# Changing a minibinder against Blumeria graminis AIM41

Target, altered inheritance of mitochondria protein 41 (AIM41) from Blumeria graminis: MNRLNLRRIIYKTICSYSTKPTSPPAVLSKIRQDLVSAMKNKDSNRSTVLKGLLTQVLNASKTERPVHTELQMLGLLNRTIKESQKATQEFKAAGRDELVEKEEAQINVLEEYAGLIKVKDEKEIETWVQGVIARMTQEGTKLTVGEVLKTLFSSEALEEKPAEKGKVVKKVNQILNASSKQ

Starting binder, 67 residues: MSAELERFQRLFKAAQDVYIDLAAEYFDLRWDGEFDEADAIEPALERAERRYDALKAIVDRLEEEEQ

Backbone model:
Amino acid sequence: MNRLNLRRIIYKTICSYSTKPTSPPAVLSKIRQDLVSAMKNKDSNRSTVLKGLLTQVLNASKTERPVHTELQMLGLLNRTIKESQKATQEFKAAGRDELVEKEEAQINVLEEYAGLIKVKDEKEIETWVQGVIARMTQEGTKLTVGEVLKTLFSSEALEEKPAEKGKVVKKVNQILNASSKQ
Amino acid sequence: MSAELERFQRLFKAAQDVYIDLAAEYFDLRWDGEFDEADAIEPALERAERRYDALKAIVDRLEEEEQ
Repeated sequence: MNRLNLRRIIYKTICSYSTKPTSPPAVLSKIRQDLVSAMKNKDSNRSTVLKGLLTQVLNASKTERPVHTELQMLGLLNRTIKESQKATQEFKAAGRDELVEKEEAQINVLEEYAGLIKVKDEKEIETWVQGVIARMTQEGTKLTVGEVLKTLFSSEALEEKPAEKGKVVKKVNQILNASSKQ
Repeated sequence: MSAELERFQRLFKAAQDVYIDLAAEYFDLRWDGEFDEADAIEPALERAERRYDALKAIVDRLEEEEQ
């Protein structure tokens, strides 16, 4: 009965809105494959990091914030990096250089996998924004910067391939303001 | 156009700006892994969406009446 609860579910449960199943984050299959390789090679740093990530994904599947989309996986990786960076600073302050080195090696692995999350580049953002504008025109929706931005930030497309917020806003303004200057 | 329509158009634009700012911040917080902060602003985002929807309905009705 409360619309707030439906919206919360929608934002946190992508699959309920798609007519097609969302693919799991592509990096997860690579993590699973690389864990096997790291264990075979006795790479304890990499295997520890990758096991931890898979444990976090499993634990998240039991919550309101499962890791089903590229955006969700990116957020988990960035959170984990931030936590490790905070630990590094604490170890530095305590003079524990061996723990600093261990933590920095873990951060390097985490950054490697965060870097595999693909984000929309400027051409992809332009194509996406133009497609949304075309659909809004076909539906008779008023084309203002505000209405386009509302539609874009409500879109599930950002879950499957994230885009930098600033680039999205700039592109919308460029397209619509250039049209109004004509 | 009527003064009533102009007033509701200004209210709608302000409500739209508030919603967009919150939605964009909510997206950035999720990107950055700031999950507790994202949860904290979610009620305000939901309230802003309801206000946007209500004002859009009023503006749409008034615009239709002035055709």

The binder's first helix initially lies along the target's Gly146, Leu149 and Phe153 and reaches a hydrophobic patch around Leu71 and Leu74. Its second helix meets target residues including Arg65, Arg79 and Lys150.

All structures and binding changes here are computed, not measured. Each design is compared with the template, the best design so far.

## 1. R30E

What happens to binding in the R30E variant? It likely goes up.

In the binder's first helix, Arg30 touches the target's Leu71 and forms a salt bridge with Glu159. Glu30 instead pairs with the target's Arg65, suggesting that negative charge suits this spot. The binder also shifts, moving its Gln16 from the target's Gly146 to Val145, so the gain may not be purely local. This design becomes the template.

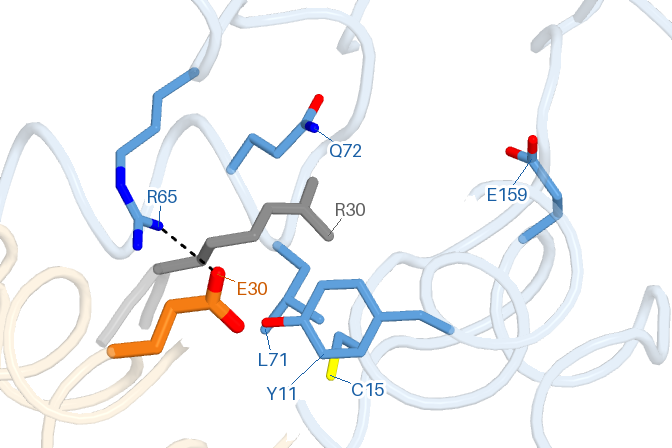
R30E beside the target's Arg65, Leu71 and Glu159, with the old side chain gray, the new one orange and target residues blue. In every panel, a dashed line is a polar contact in that particular model; a bond that most other predictions lack is treated as absent in the text.

## 2. Y26V/E30Y/D53Y

How does Y26V/E30Y/D53Y affect affinity for the target? Predicted affinity falls sharply.

In the template, binder Tyr26 hydrogen-bonds to the target's Arg65, Glu30 pairs with that arginine, and second-helix Asp53 pairs with target Lys150. Valine cannot supply the hydrogen bond, nor tyrosine the charges. No reliable bound structure emerges, and no single change can be blamed.

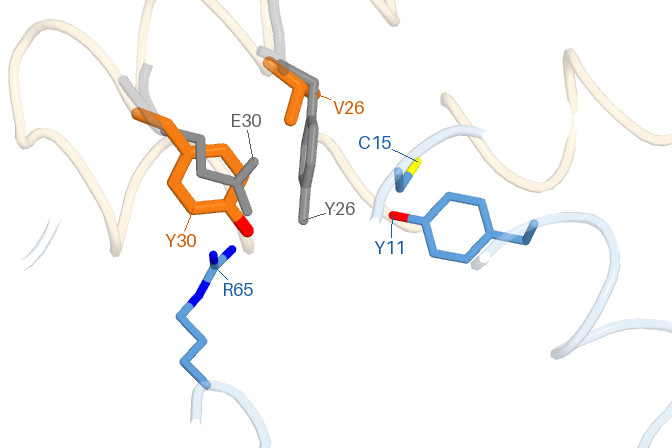
E30Y and Y26V, overlaid on the template's pose, near the target's Tyr11, Cys15 and Arg65.

## 3. W31N/D39Y/K56V

How would you characterise the impact of W31N/D39Y/K56V on the bound state? It is predicted to be destabilised.

Binder Trp31, late in the first helix, rests against the target's Leu71, Leu74, Val119 and Glu164. Asn31 keeps a backbone hydrogen bond to target Asn78 and bonds to Glu164, but gives up the hydrophobic contacts. In the binder's second helix, Tyr39 loses the aspartate's salt bridge to target Arg65, and Val56 loses the lysine's contact with target Glu147. The binder shifts, and any of these losses could contribute.

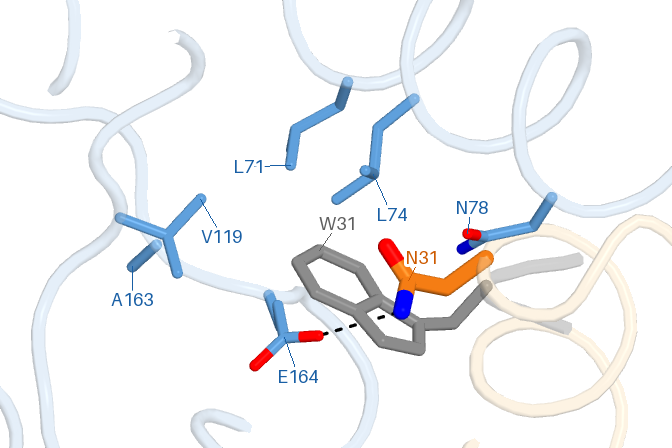
W31N among the target's Leu71, Leu74, Asn78, Val119 and Glu164.

## 4. W31N

How should W31N alone rank against the template in binding? Far below it, by prediction.

Binder Asn31 only grazes the target's Leu71, Gly75 and Glu164. New hydrogen bonds from binder Asp17 to target Asn173 and Asn177 do not compensate. A small polar side chain probably leaves the hydrophobic patch poorly covered. The contacts do not explain why this change fares worse alone than in design 3.

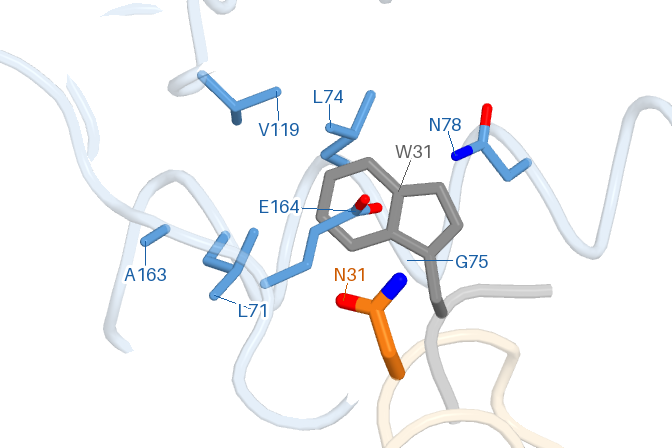
W31N with the target's Leu71, Leu74, Gly75 and Glu164.

## 5. W31F

Does W31F strengthen binding? No, predicted binding stays about the same.

Binder Phe31 still covers the target's Leu71, Leu74 and Glu164 and adds Gly75, though it loses Val119 and the backbone bond to Asn78. Set against asparagine, this suggests that an aromatic ring matters more than tryptophan specifically. The template keeps Trp31.

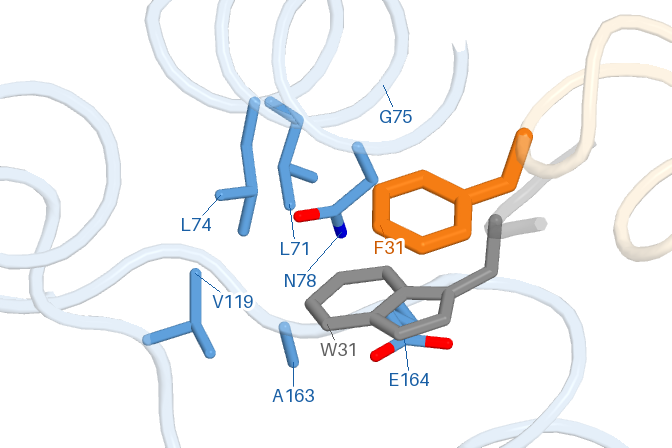
W31F beside the target's Leu71, Leu74, Gly75, Val119 and Glu164.

## 6. F27Y

If F27Y were made, would binding suffer? Yes, it is expected to.

At binder position 27, in the first helix, both rings lie against the target's Phe153, Lys165 and Val169. Elsewhere, binder Tyr26 loses its hydrogen bond to target Arg65, and binder Glu42 its packing against target Tyr11. The added hydroxyl may disturb how the binder sits, though its own contacts show no cause.

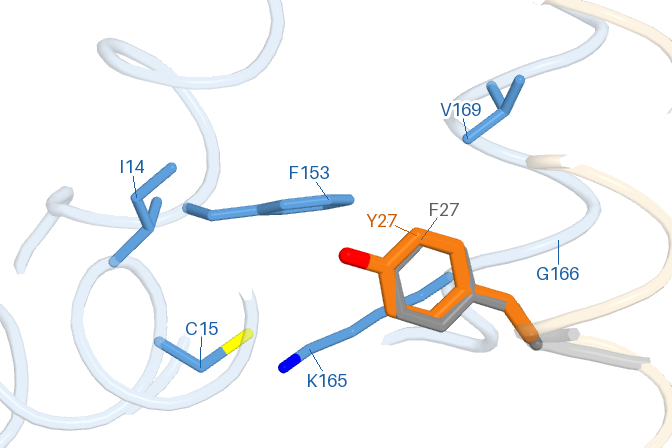
F27Y near the target's Phe153, Lys165 and Val169.

## 7. E30D

What happens to binding in the E30D variant? It likely drops steeply.

Binder Asp30 retains the salt bridge to the target's Arg65, so the contacts do not explain the fall. Aspartate is shorter and less favourable in a helix than glutamate, and either could matter. Charge alone appears insufficient.

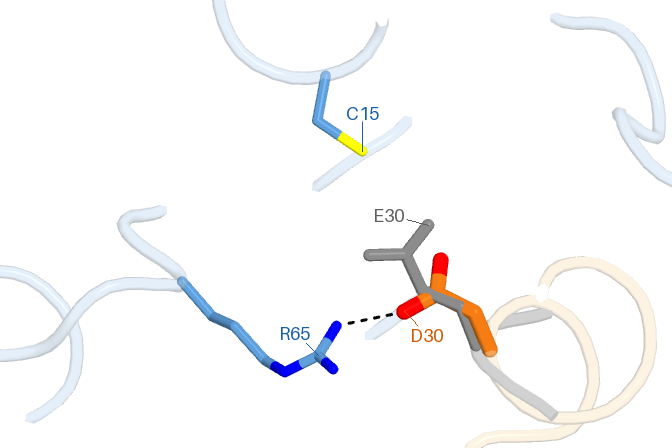
E30D with the target's Cys15 and Arg65.

## 8. Y26L/L45Q/D60H

What is the effect of Y26L/L45Q/D60H on affinity? A large decrease is predicted.

The changes remove binder Tyr26's hydroxyl, which bonds to target Arg65, and make a polar residue of Leu45, which rests on target Tyr11. They also take away the charge pairing binder Asp60 with target Lys142. The bound arrangement becomes too uncertain to separate these effects.

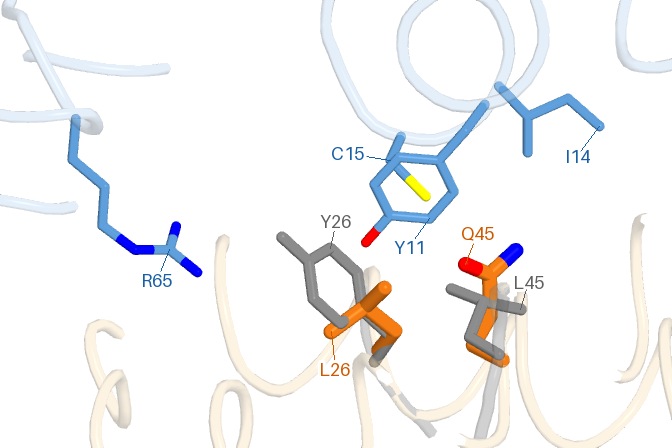
Y26L and L45Q, overlaid on the template's pose, near the target's Tyr11, Ile14, Cys15 and Arg65.

## 9. Y26F/E30N/D53N

What does Y26F/E30N/D53N do to the bound state? It is strongly destabilised in the prediction.

The substitutions look mild, but binder position 26 loses its hydroxyl and positions 30 and 53 their charges. As in design 2, no dependable pose is found. Polar pairing with the target's Arg65 and Lys150 probably matters, at least collectively.

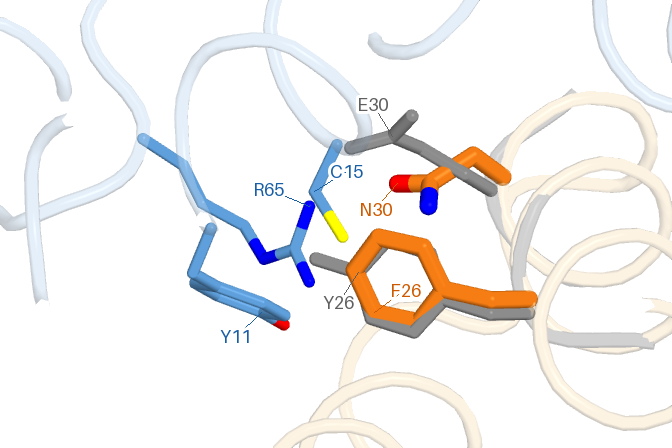
E30N and Y26F, overlaid on the template's pose, near the target's Tyr11, Cys15 and Arg65.

## 10. F35Y/D39F/E49D

Where does F35Y/D39F/E49D rank against the template? Its predicted binding is far below.

In the template's second helix, Phe35 lies against the target's Arg65, Gly75 and Arg79, Asp39 pairs with Arg65, and Glu49 touches target Tyr11. The variant cannot be placed with confidence. Losing another acid beside Arg65 is a plausible cause, but is not tested alone.

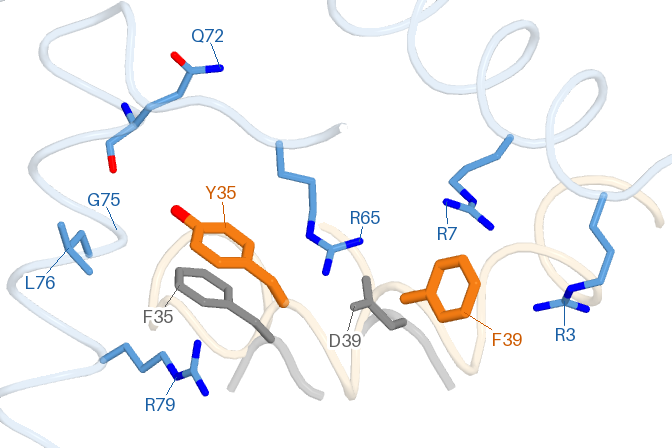
F35Y and D39F near the target's Arg65, Gly75, Leu76 and Arg79.

## 11. I20V/E42K/E64A

Does I20V/E42K/E64A strengthen binding? Yes, predicted binding is much stronger.

In the binder's first helix, Val20 keeps isoleucine's contacts with the target's Val145 and Asn173. In the second, Glu42 bonds to target Tyr11, whereas Lys42 lies against target Cys15. Position 64 makes no lasting target contact either way.

Binder Leu45 moves from the target's Tyr11 to Ile14, binder Glu49 meets target Thr13, and binder Ala23 meets target Val169. A better fit to the target's loop around Ile14 may explain the gain, but no single change can take credit. This design becomes the template.

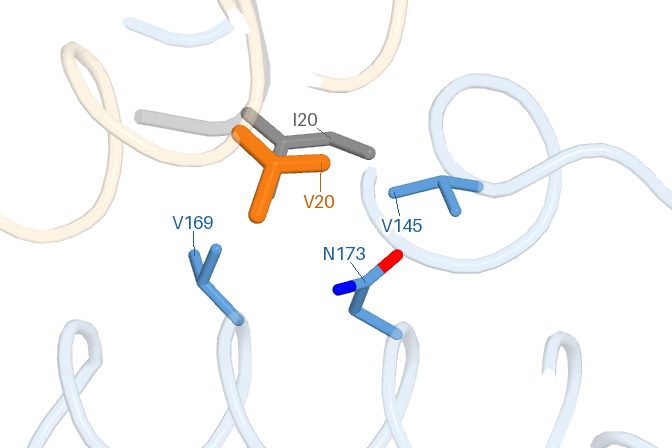
I20V beside the target's Val145, Val169 and Asn173.

## 12. F27Y/W31F/D32K

Would binding suffer with F27Y/W31F/D32K? No, it is predicted to hold steady.

Binder Tyr27 loses phenylalanine's contact with target Ile14. Binder Phe31 gives up the target's Val119 and Ala163 but keeps Leu71, Leu74, Glu164 and the backbone bond to Asn78. Binder position 32 only brushes the target's Asn78, Arg79 and Lys82, whichever charge it carries. Binder Tyr26 also lets go of target Cys15 and Arg65, and the contacts leave it unclear why these losses are tolerated. The template stays.

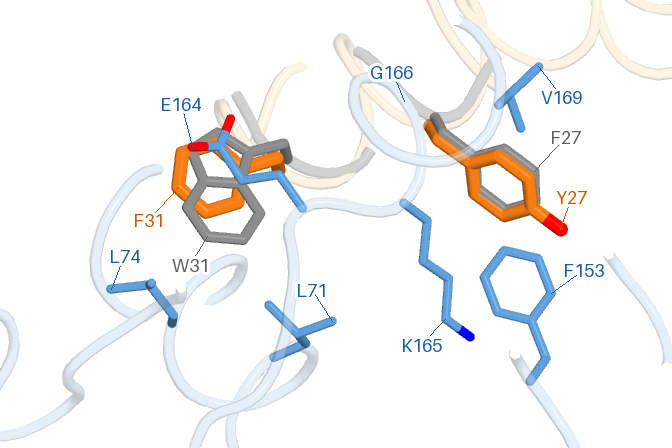
W31F and F27Y near the target's Leu71, Leu74, Phe153, Lys165 and Val169.

## 13. F27Y

What happens to binding with F27Y alone on this template? It likely falls a long way.

Binder Tyr27 again loses target Ile14, and binder Tyr26 loses target Cys15 and Arg65. This time binder Trp31 also loses its backbone bond to target Asn78. Comparison with design 12 suggests that W31F, D32K or both offset the tyrosine's cost.

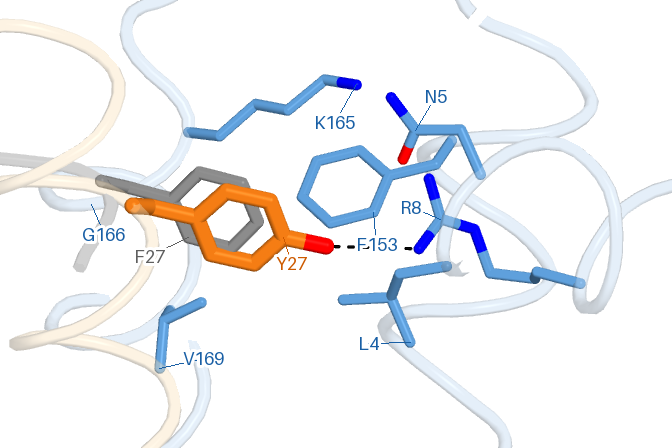
F27Y with the target's Phe153, Lys165, Gly166 and Val169.

## 14. F27M/W31K/D32E

How does F27M/W31K/D32E affect affinity? Predicted affinity decreases greatly.

Flexible chains replace the binder's rings at 27 and 31, while peripheral position 32 stays acidic. No trustworthy bound structure results. Lysine probably suits the target's Leu71 and Leu74 poorly, although methionine may contribute too.

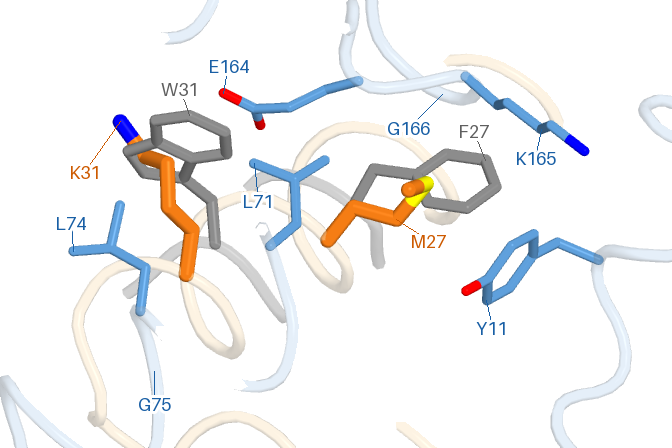
W31K and F27M, overlaid on the template's pose, near the target's Leu71, Leu74, Glu164 and Lys165.

## 15. D28Y/G33T/E49W

What is the impact of D28Y/G33T/E49W on the bound state? Marked destabilisation is predicted.

Binder Tyr28 trades the aspartate's salt bridge with target Lys170 for contact with Gly166. Thr33, in the binder's loop, settles against the target's Gly75 and Arg79. Binder Glu49 touches target Thr13 and Ile14, bonds to the Ile14 backbone and pairs with Lys150, whereas Trp49 merely skims target Tyr11. The binder shifts, and the lost charge pairs plausibly outweigh the added packing.

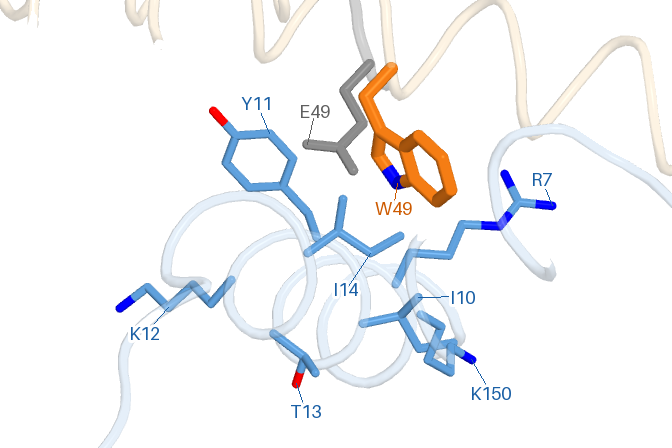
E49W near the target's Tyr11, Thr13, Ile14 and Lys150.

## What this target wants

The best design is number 11, which carries R30E/I20V/E42K/E64A and is predicted to bind far better than the start, with a confidently modelled interface.

Its sequence: MSAELERFQRLFKAAQDVYVDLAAEYFDLEWDGEFDEADAIKPALERAERRYDALKAIVDRLEAEEQ

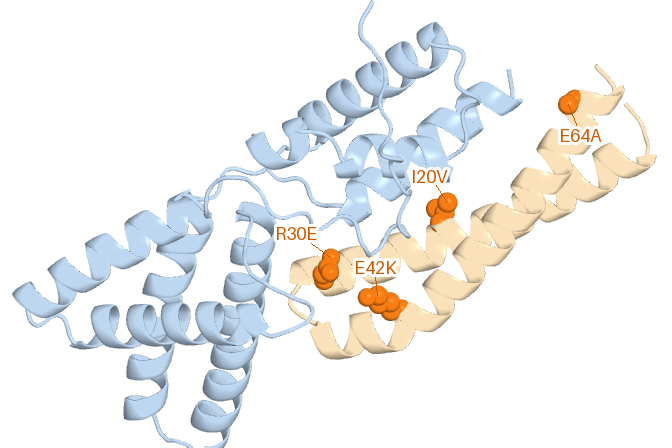
The final complex, with the target pale blue, the binder pale orange and side chains that differ from the start as orange spheres.

The predictions favor an aromatic core: binder Phe27 against the target's Ile14, Phe153 and Val169, and tryptophan or phenylalanine at binder position 31 over the target's Leu71 and Leu74. They also favor glutamate at binder position 30, facing target Arg65.

Evidence from combined changes supports keeping binder Tyr26, Phe35 and Asp39 around that arginine, and binder Leu45 by target Ile14. It likewise supports binder Asp28, Glu49 and Asp60 opposite the target's Lys170, Lys150 and Lys142. Binder Val20, Lys42 and Ala64 are favored as a set.

The predictions argue against asparagine at binder position 31, aspartate at 30, tyrosine alone at 27, and stripping away several polar contacts at once.